Scientist: An aspartate sits among the leucines and isoleucine of this site's helices, a charge beside a greasy patch. The target is a winged helix-turn-helix transcriptional regulator from Gammaproteobacteria, possibly just one domain, and the binder is a nanobody, numbered sequentially along its chain.

Target: MLSVIAQTLAQNAPVNASVNAPVNVTGLKTPEALLRLLHDNNQLTRQQLADILGKDVRTIARALAKLQQAGKLTRIGSDKTGHWEVHL

Starting nanobody: QVQLQESGGGLVQAGGSLRLSCAASGYSSIIYRMGWYRQAPGKEREFVAAIALVGRTRYADSVKGRFTISRDNAKNTVYLQMNSLKPEDTAVYYCAATTIANLNTEYWGQGTQVTVSS

Modelled complex:
């Protein structure tokens, strides 16, 4: 953990506050939560998704595979340097 | 941009309790991790407690058993219940948060003063 004070500027936040848009992904089923997380950050790894959702990485991997099979998600590039593309 | 507003600080006698709150606003992404840090005069800012989106918590050894962190995901608000306060807990307490969209960026509040008298 960093011991030095850091002030970070959030320059790209929308002007309208997202008070009316909080998303509680912990209340969603796993496939829906994965799509929402990957919409927010398409570079999340399987392990990061597992950690975020508090689930086994193999459960996450299976859910991602099903989303890919259903055409809702595409992996672009490698597991290490690639990213996800989320489809409607 | 994410804005964090702390509240609940003040003066309390040793052995007493305080509850800090921090409300997040101005976000367009899921707030993943929220936490508390503190800085006493002449010392480096130090970690106090953190809570992840799914409720997993971490605490500094110096506060375990006395402090409890919790969050309300619907309001993106984090709380720090501080019990059995000691003079050594006197510090400015800062709220911190990260978003899913940018896991490497921490957003900080302005801080709230907690003073524990003997």
């Amino acid at each position: 953990m960093l011991s030095v004070i850091a002030q970070t500027l959030a320059q790209n936040a929308p002007v309208n506050a997202s008070v009316n848009a909080p998303v509680n992904v912990t209340g969603l089923k796993t496939p829906e939560a994965l799509l929402r997380l990957l919409h927010d950050n398409n570079q999340l790894t399987r392990q990061q998704l597992a950690d975020i959702l508090g689930k086994d990485v193999r459960t996450i991997a299976r859910a991602l595979a099903k989303l890919q099979q259903a055409g809702k998600l595409t992996r672009i590039g490698s597991d290490k340097t690639g990213h996800w593309e989320v489809h409607l | 941009q994410v804005q964090l507003q702390e509240s609940g600080g003040g003066l309390v006698q040793a052995g007493g309790s305080l509850r800090l709150s921090c409300a997040a606003s101005g976000y367009s992404s899921i707030i993943y991790r929220m936490g508390w840090y503190r800085q006493a005069p002449g010392k480096e800012r130090e970690f106090v407690a953190a809570i992840a989106l799914v409720g997993r918590t971490r605490y500094a050894d110096s506060v375990k058993g006395r402090f409890t962190i919790s969050r309300d995901n619907a309001k993106n608000t984090v709380y720090l219940q501080m019990n059995s306060l000691k003079p050594e807990d006197t510090a400015v307490y800062y709220c911190a948060a990260t978003t899913i969209a940018n896991l490497n960026t921490e957003y900080w509040g302005q801080g709230t003063q907690v003073t524990v008298s003997s």

How do they meet?

Colleague: Every structure and outcome here is computed, with no binding measurements behind it. In the binder's CDR1, Y27 rests on target P22, S29 hydrogen-bonds to target D40, and Y32 lies against target I52. Binder I30 contacts target V25, R36 and D40, with a backbone hydrogen bond to D40. In CDR2, L53 meets target V25, and V54 meets the target's own L53. In CDR3, I100 sits against target L37, D40 and I52, with a backbone hydrogen bond to target N41.

Scientist: With that as the reference, what do the binder changes I100V and E106R do?

Colleague: Predicted binding is essentially unchanged, so the reference stays. The shorter valine loses target I52 but keeps L37, D40 and the bond to N41, while position 106 loses a faint touch on target T8. The pose shifts, bringing binder I30 onto target L37 and binder V54 onto target G54, which may compensate.

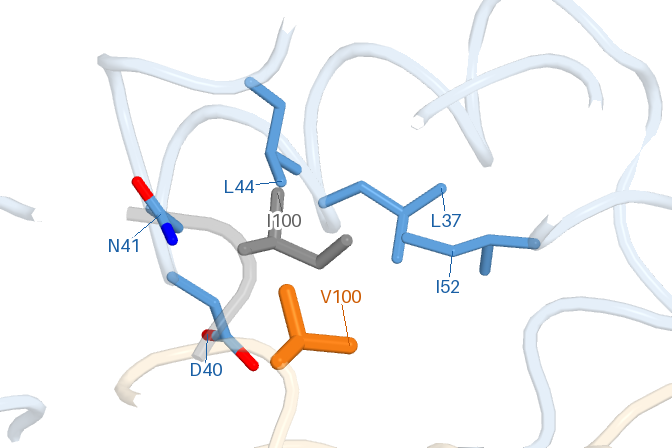
I100V near target L37, D40, N41, L44 and I52, with the old side chain gray, the new one orange and target residues blue. Here and below, any dashes link polar atoms that lie close in one sampled model; the text goes by what most predictions agree on, which may be fewer bonds.

Scientist: What about Y27N with I100Y?

Colleague: The pair is predicted to weaken binding greatly. It replaces the ring on target P22 and the isoleucine against target L37 and I52. No reliable pose emerges, and this design cannot separate the two effects.

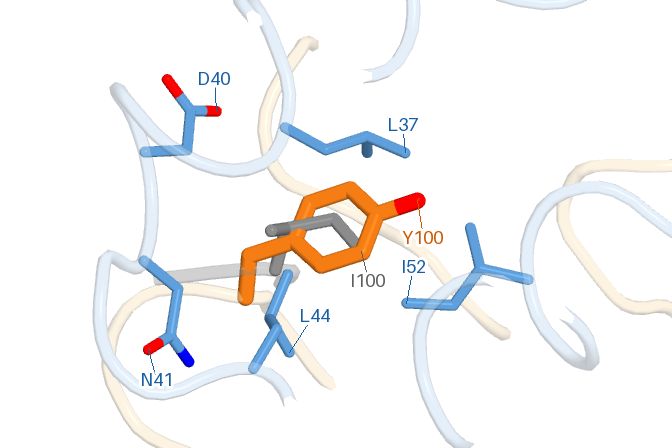
I100Y laid onto the reference pose, near target L37, D40, N41, L44 and I52.

Scientist: And Y32F, in CDR1?

Colleague: It scores below the reference. Phenylalanine still lies against target I52, though the pose moves. Only the hydroxyl is missing, so it may help position the ring, but the contacts show no specific partner for it.

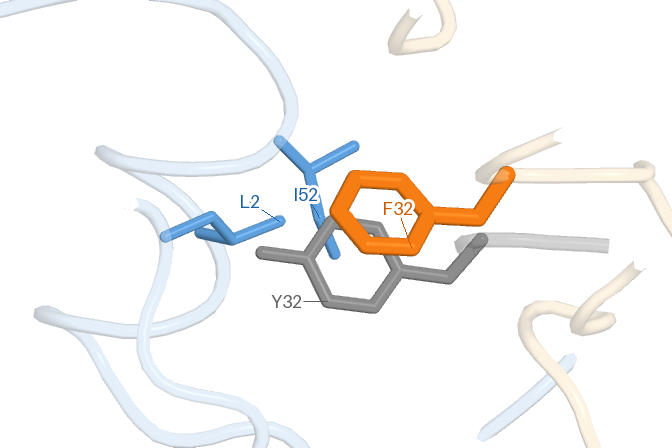
Y32F with target L2 and I52.

Scientist: What does I100Y do alone?

Colleague: It is expected to reduce affinity sharply, and the binder's placement becomes uncertain. Isoleucine fits against target L37, D40 and I52, and I infer that a large, flat ring cannot settle into the same space.

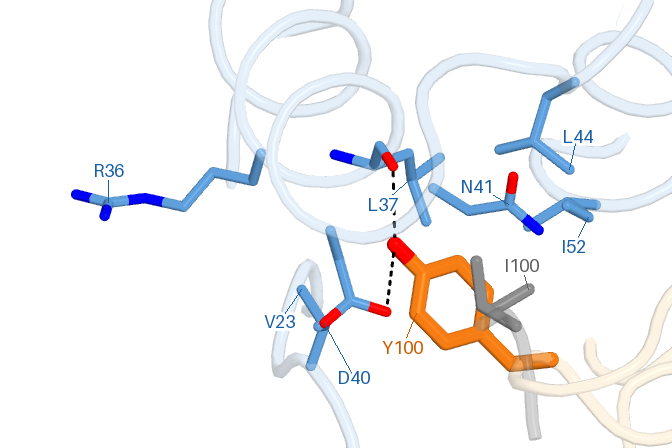
I100Y with target V23, R36, L37, D40, N41, L44 and I52.

Scientist: Suppose Y32L comes with R33Y?

Colleague: Predicted binding is reduced, with no dependable pose. Binder R33 has no steady target contact to lose, whereas Y32 covers target I52. Losing that ring is a plausible cause, but either change could be responsible.

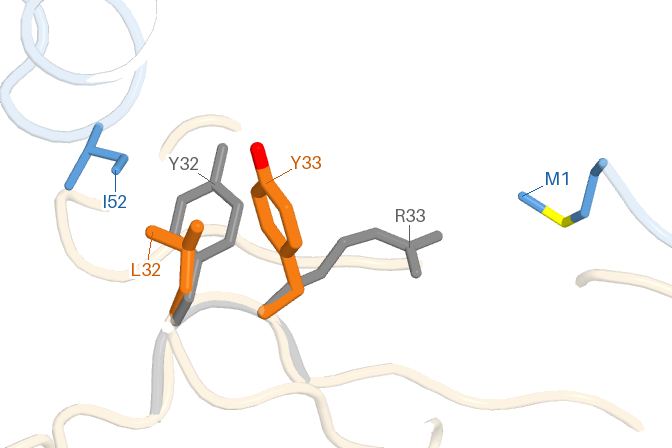
Y32L and R33Y laid onto the reference pose, near target M1 and I52.

Scientist: How about G26Y with N104K?

Colleague: Together they are predicted to strengthen binding, and this design becomes the reference. The pose shifts, and binder position 26 trades glancing contacts with target A17 and S18 for one with N20. Neither residue at 104 steadily touches the target. So little contact does not explain the gain, and neither change can take sole credit.

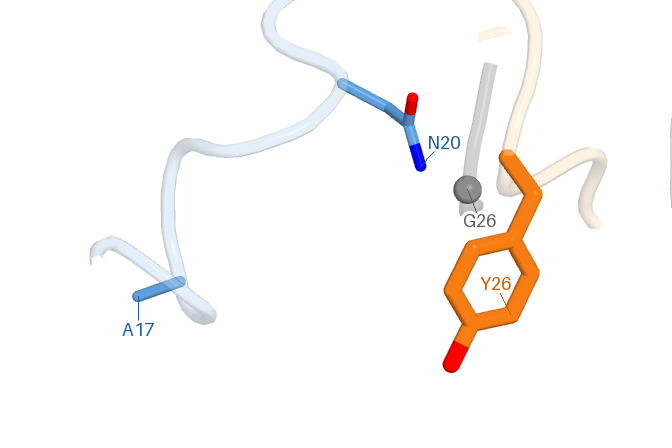
G26Y with target A17 and N20.

Scientist: What does Y32F do in this background?

Colleague: It is expected to reduce affinity here too. Again the ring stays on target I52 while the pose shifts, suggesting that tyrosine offers something beyond hydrophobic contact.

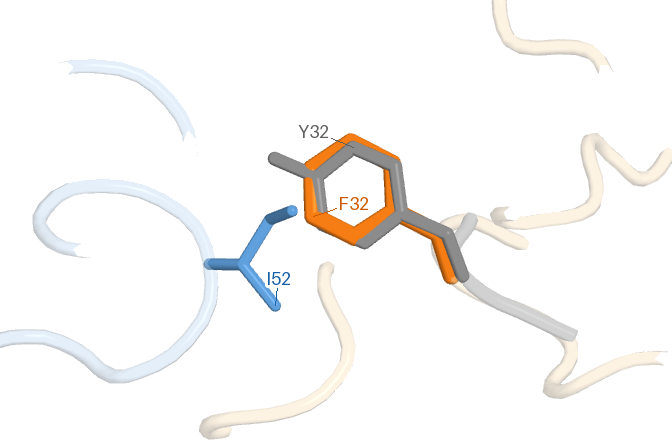
Y32F beside target I52.

Scientist: And I30M?

Colleague: That design scores below the reference. Methionine keeps target V25 and D40, including the backbone bond, and reaches V23, N24 and L37, but loses R36. Reaching further is not necessarily fitting better: compact, branched isoleucine probably suits this spot more than a flexible chain does.

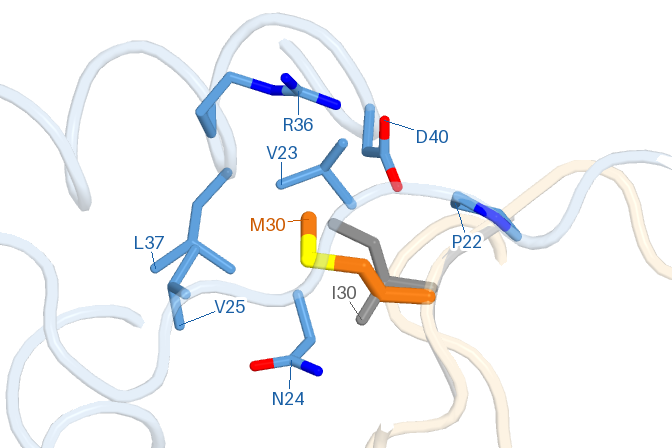
I30M, with the earlier binder laid onto the new pose, among target P22, V23, N24, V25, R36, L37 and D40.

Scientist: What happens with S29G?

Colleague: Predicted binding is improved, and the change is carried forward. Serine's hydrogen bond to target D40 goes, leaving glycine just grazing R36 and D40, but neighbouring binder I30 gains target L37. Glycine may let the loop seat I30 better, which could outweigh a hydrogen bond that competes with water.

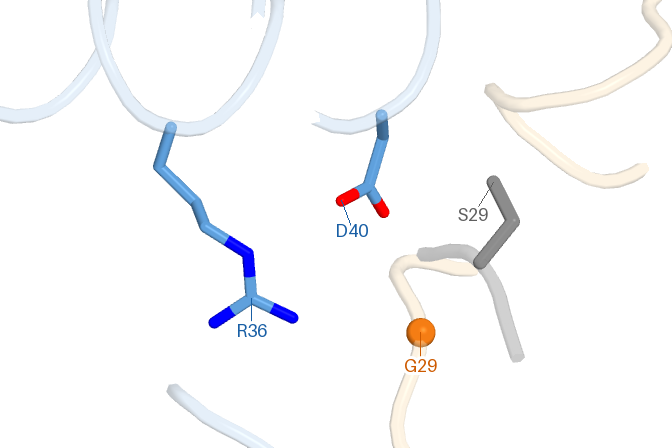
S29G with target R36 and D40.

Scientist: With glycine there, how does I100Y fare?

Colleague: It falls far below the reference in predicted binding. Isoleucine's contacts with target L37 and I52 and its backbone bond to N41 give way to no trustworthy pose. The altered CDR1 apparently makes no room for the ring.

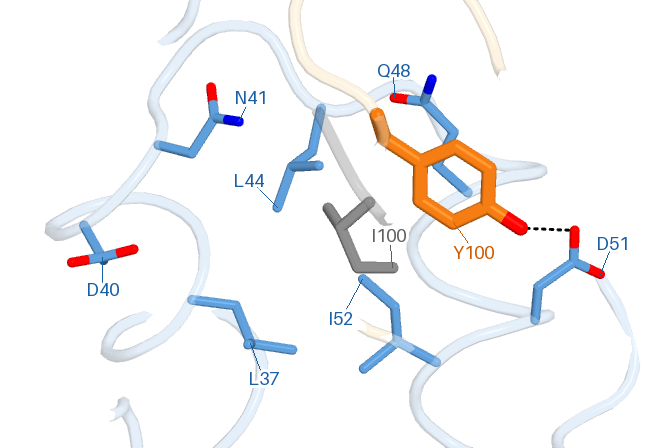
I100Y with target L37, D40, N41, L44, Q48, D51 and I52.

Scientist: What about Y32R?

Colleague: A large loss of affinity is expected, and the complex has no convincing arrangement. A flexible, charged side chain is probably a poor substitute for a ring against the nonpolar target I52, even with target D51 next door.

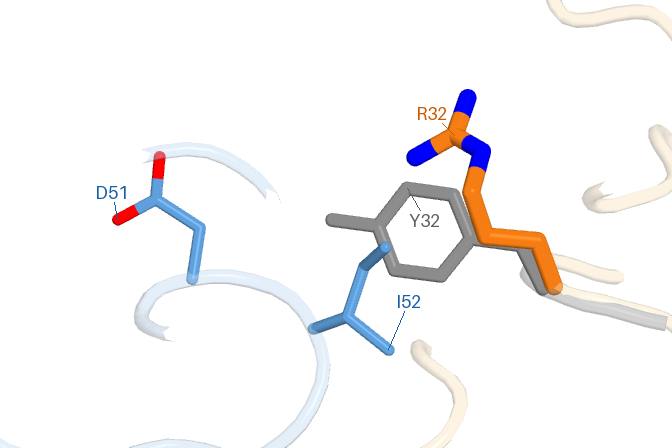
Y32R laid onto the reference pose, near target D51 and I52.

Scientist: And Y26Q?

Colleague: It scores about level with the reference, which keeps Y26. Tyrosine only brushes target N20, and glutamine finds no steady partner. The ring itself therefore seems dispensable.

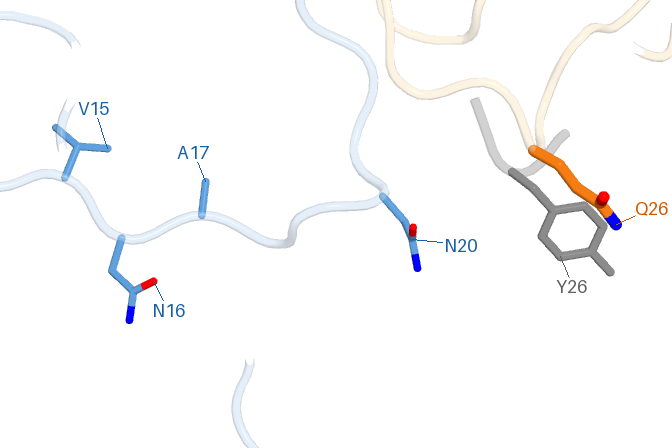
Y26Q with target V15, N16, A17 and N20.

Scientist: What does A52D do in the binder's CDR2?

Colleague: It is expected to enhance affinity, making this the new reference. Alanine has no steady contact, while aspartate rests against target L2. The pose shifts: binder R56 gains a hydrogen bond to the backbone of target D51, and binder L53 leaves target T26. Aspartate is no natural partner for leucine, so the benefit may come from repositioning CDR2.

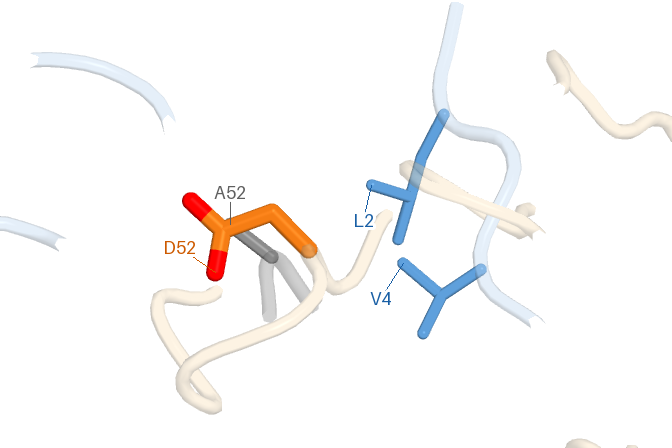
A52D with target L2 and V4.

Scientist: Suppose Y26G and G29S restore those starting residues?

Colleague: That is predicted to weaken binding. In a shifted pose, binder S29 regains its bond to target D40 and binder Y27 returns to target P22, while position 26 has no steady contact either way. This agrees with the earlier preference for G29, though both changes may contribute.

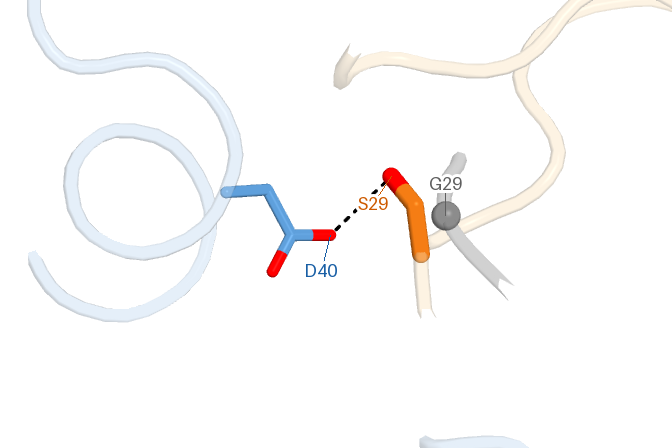
G29S beside target D40, in the design that also carries Y26G.

Scientist: And G29S with D52G?

Colleague: Predicted binding is reduced. The serine bond to target D40 returns, and as the pose moves, binder Y27 and L103 gain target P22 and L44. However, position 52 loses target L2, binder I30 loses target L37, framework N73 leaves target N24, and the bond from binder R56 to target D51 disappears. Those losses seem to matter more, but I cannot divide them between the changes.

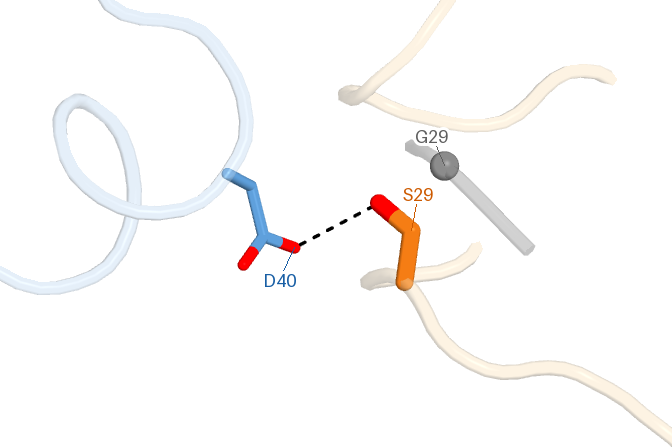
G29S beside target D40, in the design that also carries D52G.

Scientist: What about Y27N with I30D?

Colleague: The design scores below the reference. Position 27 has no steady contact before or after. In a shifted pose, binder D30 touches target N24, hydrogen-bonds to the V25 backbone and forms a salt bridge with R36. But isoleucine's nonpolar contacts and backbone bond are gone, and the new negative charge sits near target D40. That trade is the likelier cause, although I30D is not isolated.

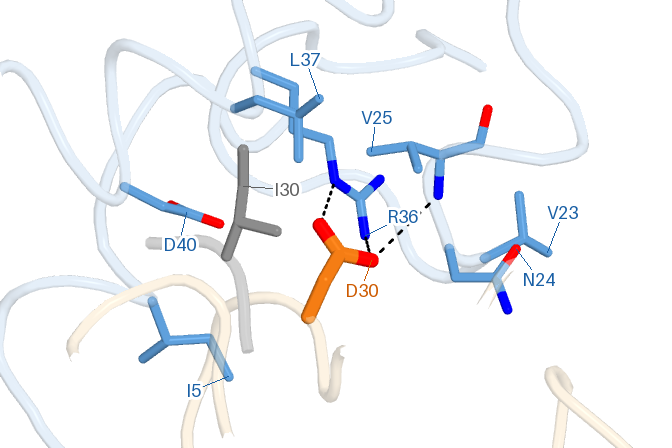
I30D among target I5, V23, N24, V25, R36, L37 and D40.

Scientist: And A97L, in CDR3?

Colleague: Predicted binding is about the same, so the change is not kept. The pose shifts, but neither side chain steadily touches the target, so the extra bulk has no evident partner.

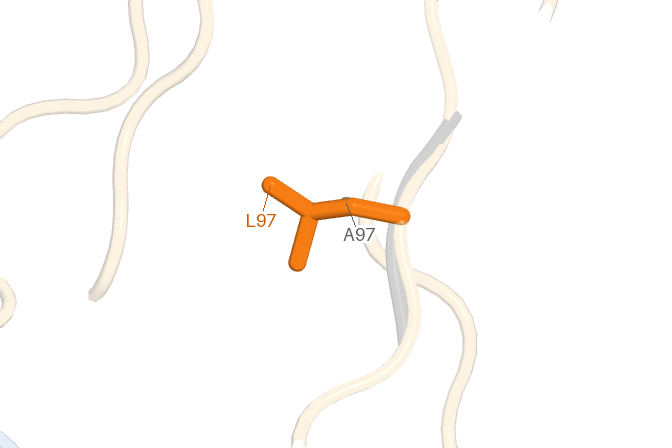
A97L, with the earlier binder laid onto the new pose and no target residue close enough to draw.

Scientist: Which design is best overall?

Colleague: The one carrying G26Y, S29G, A52D and N104K. It scores far above the start, and its interface is predicted with confidence.

Final nanobody: QVQLQESGGGLVQAGGSLRLSCAASYYSGIIYRMGWYRQAPGKEREFVAAIDLVGRTRYADSVKGRFTISRDNAKNTVYLQMNSLKPEDTAVYYCAATTIANLKTEYWGQGTQVTVSS

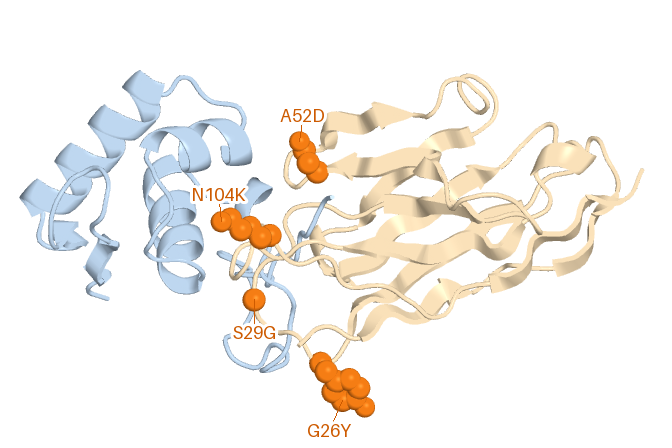
The final complex, with the target pale blue, the binder pale orange and side chains that differ from the start as orange spheres.

Scientist: So what does this target want from a binder?

Colleague: The predictions favor compact, branched hydrophobic side chains at binder positions 30 and 100. I30 covers target V25, R36, L37 and D40, and I100 covers L37, D40 and I52, while their backbones hydrogen-bond to D40 and N41 respectively. Valine at 100 appears tolerable, at least alongside E106R. Position 32 prefers tyrosine, against target L2 and I52, and position 29 prefers glycine to serine.

In CDR2, the favored arrangement has binder D52 against target L2, binder L53 and V54 on target V25 and L53, and binder R56 bonded to the target's D51 backbone. Framework N73 and N76 rest on target N24 and P22, though neither is varied.

The predictions argue most strongly against tyrosine at 100 and arginine at 32. They also disfavor phenylalanine at 32, methionine at 30 and probably a negative charge there, beside target D40. Around that aspartate, they favor well-seated nonpolar side chains and backbone hydrogen bonds over additional polar side chains.